The starting design is a 69-residue helical minibinder against (5-formylfuran-3-yl)methyl phosphate synthase from Bacillota, and it sits on a site made mostly of loops.

Target sequence: MGRLSSSPFFASAPALLVSVVNLAEANAAFEGGTDFIDIKNPAEGALGAPRPGVIADICREYKGKKPISVALGEFPRKPSAAALVAMGAAQFQPDYLKIAFFSGATRAEIVSTLQEIRQGITYVQRERIPVVAVAYADTLSSESWTLEEFTAFAQEGGAQGCLIDTFVKNGTSLPNVLSRQQIAEFIVSCHNRQLFSGLAGSLKHEEIESLLTFGADIIGVRSAACGGDRLRGEVTPQRVNVLKSLFSQKRQTSSDPDGRPGCNRSLKVRPVVGDEDH

Starting binder: STEELIEALADARDANMEMFKAASQLLELLKAGGEDDDAVETAQKMIEMNKELFKEFRKLRRELEEDDD

Predicted complex (target, then binder):
């Protein structure tokens, strides 16, 4: 009963992922109804790697009860160090590991980092722990790779999913740095490559509501769950429950298994002239 | 050599990445501490300069790689 199987990726998509910094917050997130418990250390950055003792405590309590992910940070041109950190986190048997990339990372750097992480995990874990490649969307420019290219690099590196997040935590949210079309295209690009998709980046309640219909598999939050202050605030069951209730409203508005025009599953979408292959 | 230039450029990019991380942390602490608008504005300018440098590093790397073909 270790890792979630997707259908296409997860039984409860879109799933609420709540980032926590200690066991008390993990307890609060669980009580509030989170779908994923994500462990990070904001003192070491947006996806800062948590202290081993925090990982141990949370995994001891919640492994088998909720899927657990662990952030690893960023390791530009240091694939061996990334692998060693991943091996350390893997010792606690989390369900997912997340590794982040700035837009300046090259294809070769992204692919080799992911490959070294995946190889490193095999030395300490019999079950392969899925790896999620995270792009910091607020570092993208016209000169960087596109999010579609990022999903291709992630697939080449052997990741199981991609997530977009923001690196600068100044209250600017993902929808303020990417258009709705860019977010939708990211999700499609992930799914065309058999990767699950995640959205994060200082999302506010109304932004979460808007994004629930985009088809992402995971919506990740911390600031909204801790009163807006990711460093000094505290995740509470009440805030998590409010966030989770948004997901129930989405299910109610999107439920129509029959009679809807969009249910022509047997009708294949023809490739566009120009031989696009997804 | 082109390899030496690309390696030096990667070194400069990674130094900028460390500056970007530090500036981002500084901005977050200044805002949490209620510091005045001038300090916050300065930290924000630092972040924007770092983002512009990432763009320029990527552009130059692409040009160097294309010329090496």
């Amino acid at each position: 009963m270790g890792r979630l199987s997707s259908s296409p990726f997860f039984a409860s998509a879109p799933a609420l992922l709540v980032s926590v910094v200690n066991l008390a917050e993990a307890n609060a997130a669980f009580e509030g109804g989170t779908d994923f418990i994500d462990i990070k250390n904001p003192a070491e950055g947006a996806l800062g790697a948590p202290r081993p003792g925090v990982i141990a405590d949370i995994c001891r309590e919640y492994k088998g009860k909720k899927p657990i992910s662990v952030a690893l940070g960023e390791f530009p041109r240091k694939p061996s160090a990334a692998a060693l950190v991943a091996m350390g986190a893997a010792q606690f048997q989390p369900d997912y590991l997340k590794i982040a990339f700035f837009s300046g990372a090259t294809r070769a750097e992204i692919v080799s980092t992911l490959q070294e992480i995946r190889q490193g995990i095999t030395y300490v874990q019999r079950e392969r722990i899925p790896v999620v490649a995270v792009a910091y969307a607020d570092t993208l420019s016209s000169e960087s790779w596109t999010l579609e290219e990022f999903t291709a690099f992630a697939q080449e590196g052997g990741a199981q999913g991609c997530l977009i997040d923001t690196f600068v935590k100044n209250g600017t949210s993902l929808p303020n740095v990417l258009s709705r079309q860019q977010i939708a295209e990211f999700i499609v690009s992930c799914h065309n490559r058999q990767l699950f998709s995640g959205l994060a980046g200082s999302l506010k309640h109304e932004e979460i509501e808007s994004l629930l219909t985009f088809g992402a598999d995971i919506i990740g939050v911390r600031s909204a769950a801790c009163g807006g202050d990711r460093l000094r605030g505290e995740v509470t069951p009440q805030r998590v429950n409010v966030l989770k209730s948004l997901f129930s409203q989405k299910r109610q508005t999107s439920s129509d298994p029959d009679g809807r025009p969009g249910c022509n599953r047997s009708l294949k979408v023809r490739p566009v002239v120009g031989d696009e292959d997804h | 050599s082109t390899e030496e230039l690309i390696e030096a450029l990667a070194d400069a990019r990674d130094a900028n990445m460390e500056m970007f991380k530090a500036a981002s942390q500084l901005l977050e602490l200044l805002k949490a501490g209620g510091e005045d608008d001038d300090a916050v504005e300065t930290a924000q300018k630092m972040i924007e300069m770092n983002k512009e440098l990432f763009k320029e590093f990527r552009k130059l790397r692409r040009e160097l790689e294309e010329d090496d073909d």

Helix 1 supplies most of the contacts. Near its beginning, Asp11 and Asp14 pair with target Arg77, and Arg13 with target Glu109. In its middle, Met17, Phe20, Lys21 and Ser24 cover a patch around target Phe102 and Phe167, and farther along Glu28 reaches target Arg230. Helix 2 lies against target residues that include Val168, Ser141 and Glu143.

Structures and outcomes here are computed, not measured: each change in binding reflects how a prediction model rates that variant's interface.

## Round 1: K31M

Binder Lys31, late in helix 1, hydrogen-bonds to the backbone of target Asn170. Replacing it with methionine is predicted to improve binding, and K31M becomes the current lead. Met31 gives up the hydrogen bond and rests against Asn170, which suggests that nonpolar contact serves this spot better than a charged amine does.

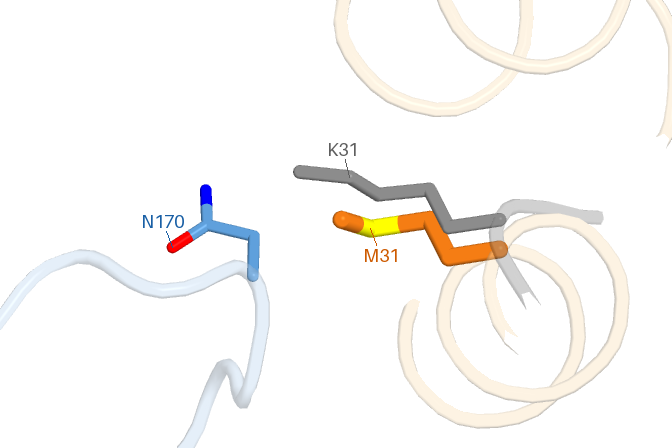
K31M beside target Asn170, with the old side chain in gray, the new one in orange and the target in blue. Only one of the repeated predictions is pictured each time, with dashes for its possible hydrogen bonds; the text goes by what most predictions agree on, which may be fewer bonds.

## Round 2: A32S

This mutation adds a hydroxyl to binder Ala32, which has no consistent target contact at this stage. Computed binding goes down, so alanine stays. Ser32 hydrogen-bonds to target Asp229 and Arg232 and leans on the latter, but these bonds may not repay the cost of stripping water from the polar groups.

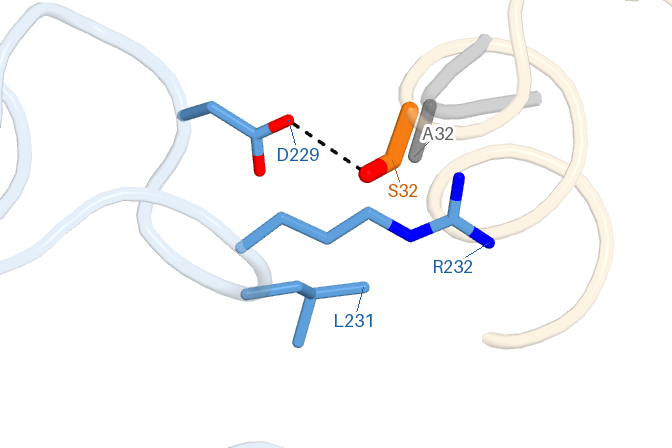
A32S with target Asp229, Leu231 and Arg232.

## Round 3: Q25I

Gln25 on binder helix 1, hydrogen-bonded to the backbone of target Ala43, becomes isoleucine. The predicted effect is negative, and the mutation is dropped. Ile25 touches target Glu44 instead, and a hydrophobic side chain is plausibly a poor partner for this polar stretch of loop.

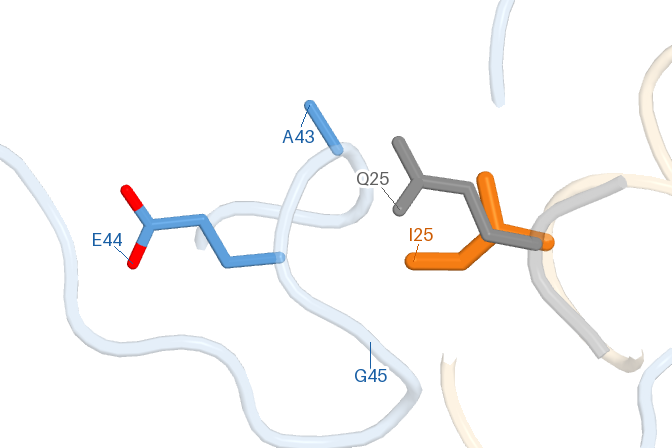
Q25I next to target Ala43, Glu44 and Gly45.

## Round 4: M17F

Binder Met17 lies against target Pro76 and Phe102 from the middle of helix 1. Phenylalanine here is predicted to stabilize the complex, making K31M/M17F the current lead. The ring keeps both contacts and extends to target Glu74 and Phe167. A broader, more rigid side chain probably fills this partly aromatic patch more completely.

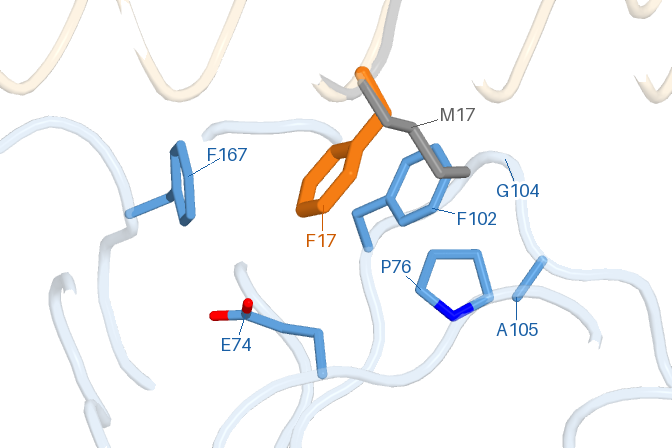
M17F among target Glu74, Pro76, Phe102 and Phe167.

## Round 5: F20W

One turn along, binder Phe20 contacts target Thr139, Phe167 and Val168, and it is enlarged to tryptophan. The modelled interaction gets weaker, and Phe20 is kept. Trp20 still meets Thr139 and Phe167 but loses Val168, perhaps because the larger ring cannot settle in the same orientation.

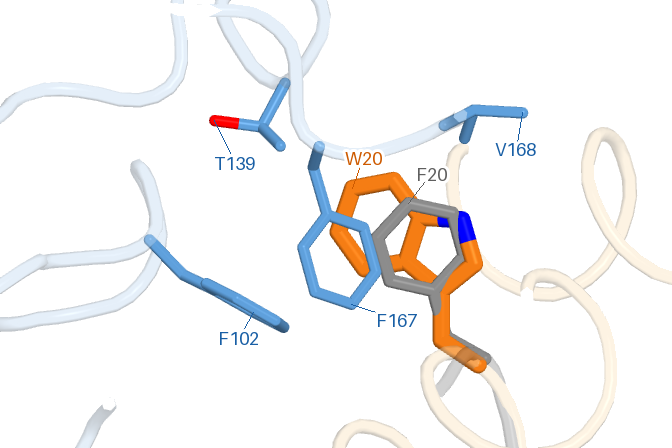
F20W with target Phe102, Thr139, Phe167 and Val168.

## Round 6: Q25Y

Tyrosine replaces binder Gln25, which in the current lead only grazes target Ala43, Glu44 and Gly45. The mutation is predicted to impair binding and is set aside. Tyr25 contacts target Ala43 and Leu231, and binder Leu29 also reaches Leu231, while the distant salt bridge from binder Glu7 to target Arg77 disappears. The bulkier, less polar side chain may shift the helix, gaining contact at one end at the expense of the other.

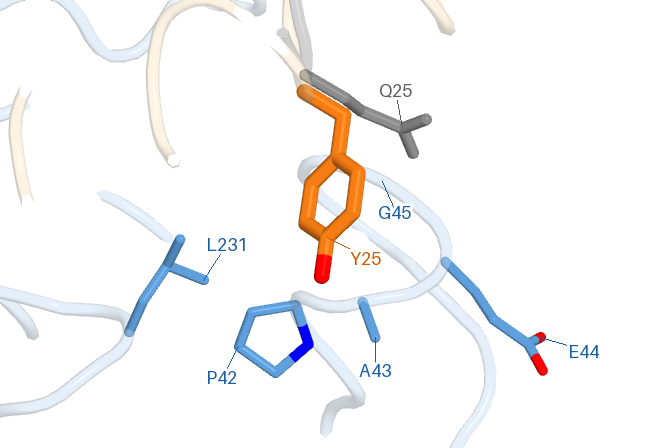
Q25Y near target Ala43, Glu44, Gly45 and Leu231.

## Round 7: K59I

On helix 2, binder Lys59 makes only marginal contact with target Glu143. With isoleucine in its place, computed binding is essentially unchanged, and the current lead stands. Ile59 sits against Glu143, so the positive charge at this position seems to contribute little.

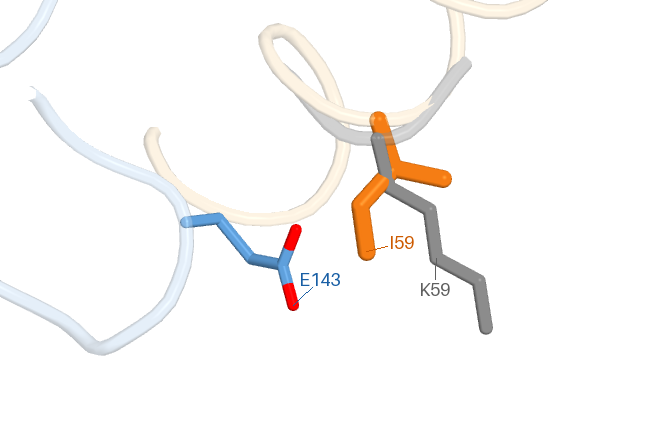
K59I beside target Glu143.

## Round 8: G33D

Binder Gly33, at the end of helix 1 and just within reach of target Arg232, becomes aspartate. The predicted effect is neutral, and the mutation is not carried forward. Asp33 does form a salt bridge with Arg232, but at the rim of the interface, competition from water probably leaves such a pair little net value.

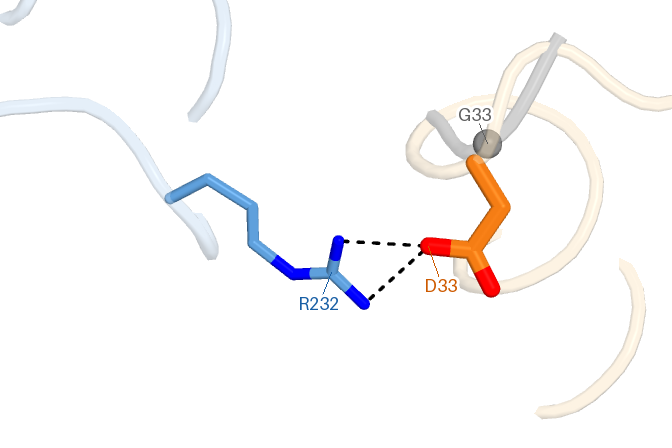
G33D beside target Arg232.

## Round 9: R13Y

Binder Arg13 on helix 1 forms a salt bridge with target Glu109, touches Phe102 and Gly104, and hydrogen-bonds to the Gly104 backbone. It also lies near the like charge of target Arg77. Changing it to tyrosine is predicted to destabilize the complex severely, so arginine stays.

Tyr13 retains only the Gly104 contacts. Elsewhere, binder Glu7, Lys51 and Lys55 lose their respective links to target Arg77, Asp138 and Ser141. Losing Glu109 and Phe102 likely outweighs any relief from charge repulsion.

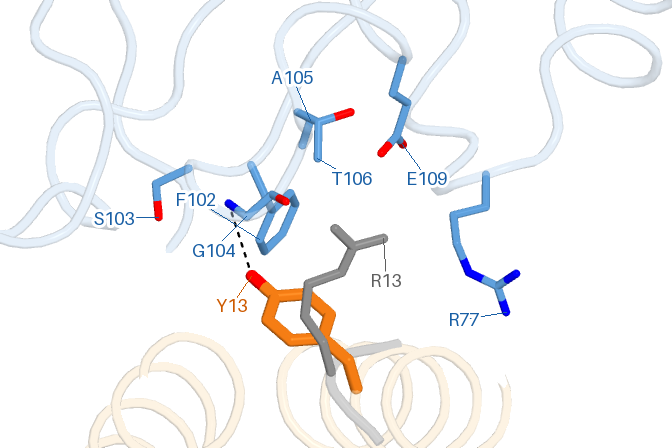
R13Y with target Arg77, Phe102, Gly104 and Glu109.

## Round 10: R58E

This mutation reverses the charge of binder Arg58 on helix 2, which hydrogen-bonds to the backbones of target Ser103 and Ala105 and rests on Glu143. The modelled interaction holds about level, leaving the current lead in place. Glu58 loses the hydrogen bonds but still touches Glu143, and binder Arg62 gains packing against that residue. The arginine's backbone bonds appear to be dispensable.

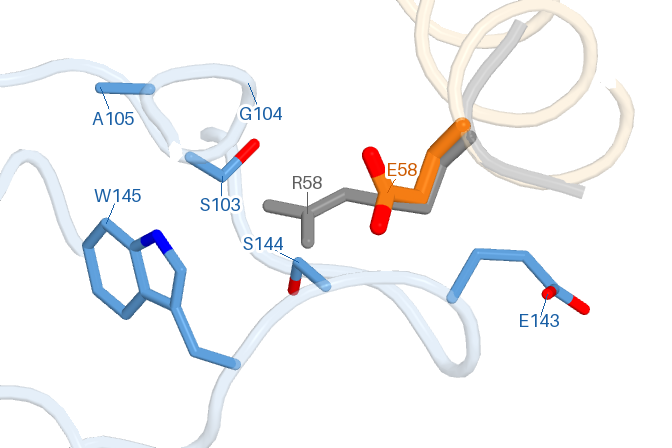
R58E with target Ser103, Ala105 and Glu143.

## Round 11: E28K

Glu28 on binder helix 1 forms a salt bridge with target Arg230 and lies against Lys169, Arg230 and Leu231. When it becomes lysine, computed binding falls, and glutamate is retained. Lys28 trades those contacts for a hydrogen bond to the backbone of target Pro42, and binder Lys21 loses its salt bridge to target Glu74. The basic target residues nearby probably push the new positive charge away.

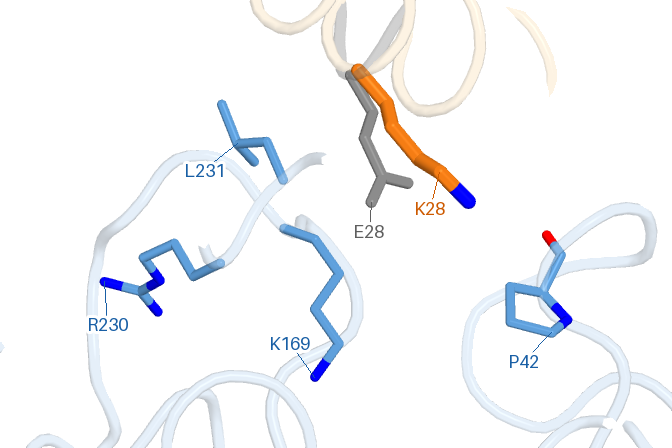
E28K with target Pro42, Lys169, Arg230 and Leu231.

## Round 12: K21I

Isoleucine replaces binder Lys21, which pairs with target Glu74 and touches Phe167 from the middle of helix 1. The predicted effect is strongly negative, and the current lead is unchanged. Ile21 contacts target Phe102 and Phe167 but cannot form the salt bridge, and binder Phe17 exchanges its Glu74 contact for one with Gly104. Added hydrophobic contact apparently cannot substitute for this charge pair.

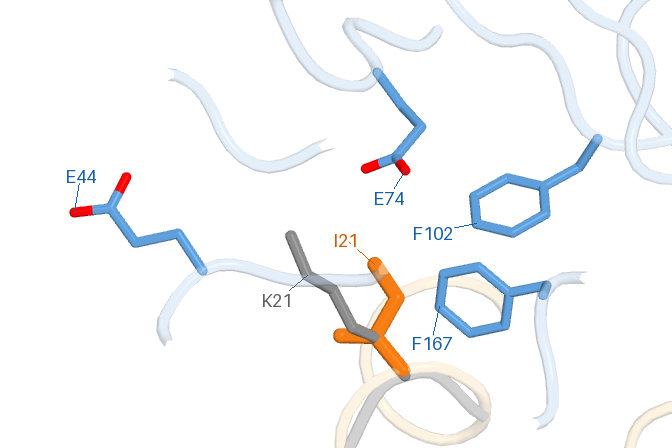
K21I among target Glu44, Glu74, Phe102 and Phe167.

## Round 13: F20L

Binder Phe20, seated against target Thr139, Phe167 and Val168, now becomes the smaller leucine. This is predicted to destabilize the complex and is not kept. Leu20 reaches only Phe167, which binder Ser24 no longer touches, while binder Arg58 picks up target Ser144. Both leucine and tryptophan lose Val168, suggesting that phenylalanine has the size and shape to span this surface.

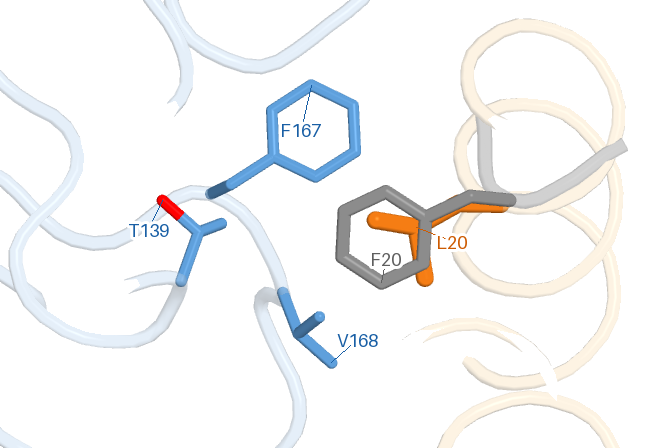
F20L with target Thr139, Phe167 and Val168.

## Round 14: R58Q

Glutamine takes the place of binder Arg58, with its backbone bonds to target Ser103 and Ala105 and its contact with Glu143. Computed binding stays about the same, so the current lead keeps arginine. Gln58 hydrogen-bonds to target Ser103 and Ser141 and nestles against Gly104, Glu143 and Ser144. Positive, negative and neutral side chains all fare alike here, which points to a tolerant position.

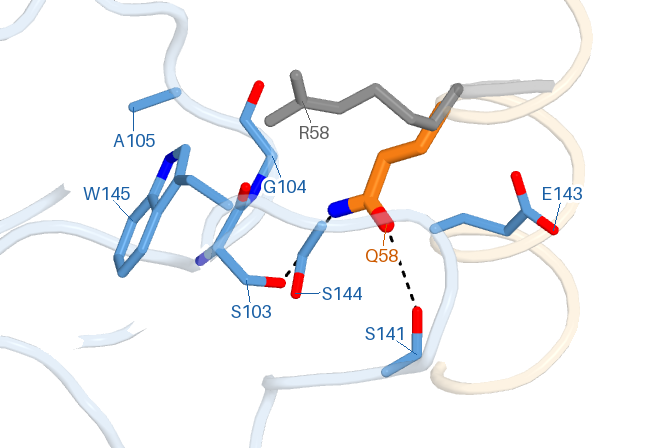
R58Q with target Ser103, Gly104, Ser141, Glu143 and Ser144.

## Round 15: R13K

Lysine preserves the charge of binder Arg13, the partner of target Glu109, Phe102 and Gly104. The modelled interaction gets much weaker, and the mutation is discarded. Lys13 keeps only the hydrogen bond to the Gly104 backbone, while binder Arg58 gains contact with target Ser144. Charge alone seems insufficient, and arginine's longer reach and flat guanidinium group may be what lets it engage Glu109 and Phe102 together.

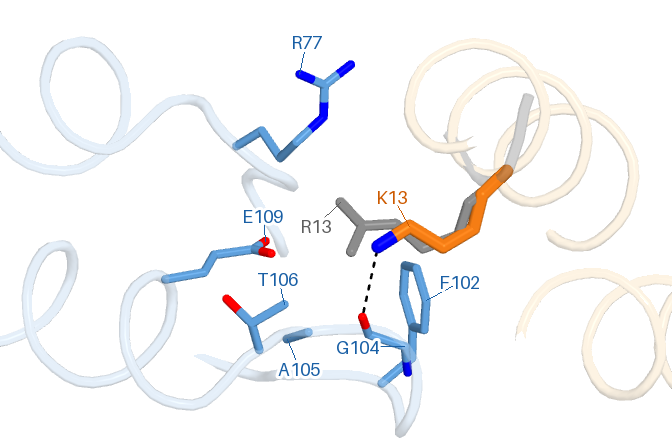
R13K with target Arg77, Phe102, Gly104 and Glu109.

## Round 16: R13Q

Binder Arg13, bridging to target Glu109 and lying over Phe102 and Gly104, becomes a neutral glutamine. The change is predicted to impair binding sharply, and arginine remains. Gln13 holds only the Gly104 contacts, and the backbone of binder Ala10 loses its hydrogen bond to target Arg77. Binder Arg61 now pairs with Glu109 without rescuing the result, so the benefit probably depends on Arg13's whole set of contacts.

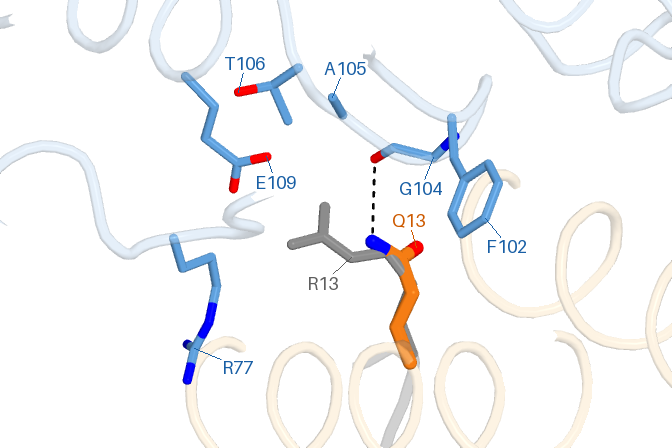
R13Q with target Arg77, Phe102, Gly104 and Glu109.

## The final design

The best design overall is K31M/M17F. It is predicted to bind better than the starting design, and its interface is modelled with confidence.

Final binder: STEELIEALADARDANFEMFKAASQLLELLMAGGEDDDAVETAQKMIEMNKELFKEFRKLRRELEEDDD

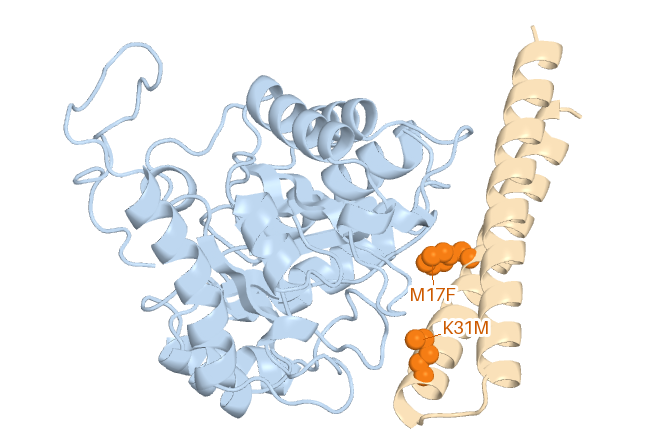
The whole final complex, with the target in pale blue, the binder in pale orange and the side chains from K31M/M17F as orange spheres.

## What this target wants

The predictions favor an interface carried by binder helix 1, with an aromatic center flanked by specific charge pairs. The largest predicted losses come from replacing Arg13, which engages target Glu109 and Phe102, and Lys21, which pairs with target Glu74. Phenylalanine is the preferred side chain among those tried at positions 17 and 20, covering the surface around target Phe102, Phe167 and Val168. Farther along, the predictions favor glutamate at 28, facing target Arg230, and methionine at 31, against target Asn170.

Binder positions 33, 58 and 59 accept the mutations tried with no predicted gain, even when new polar contacts appear. The models argue against replacing Arg13, even with lysine, and against trading Lys21's charge for hydrophobic contact. They also disfavor a larger or smaller side chain at 20, a bulky hydrophobic one at 25, a positive charge at 28 and serine at 32.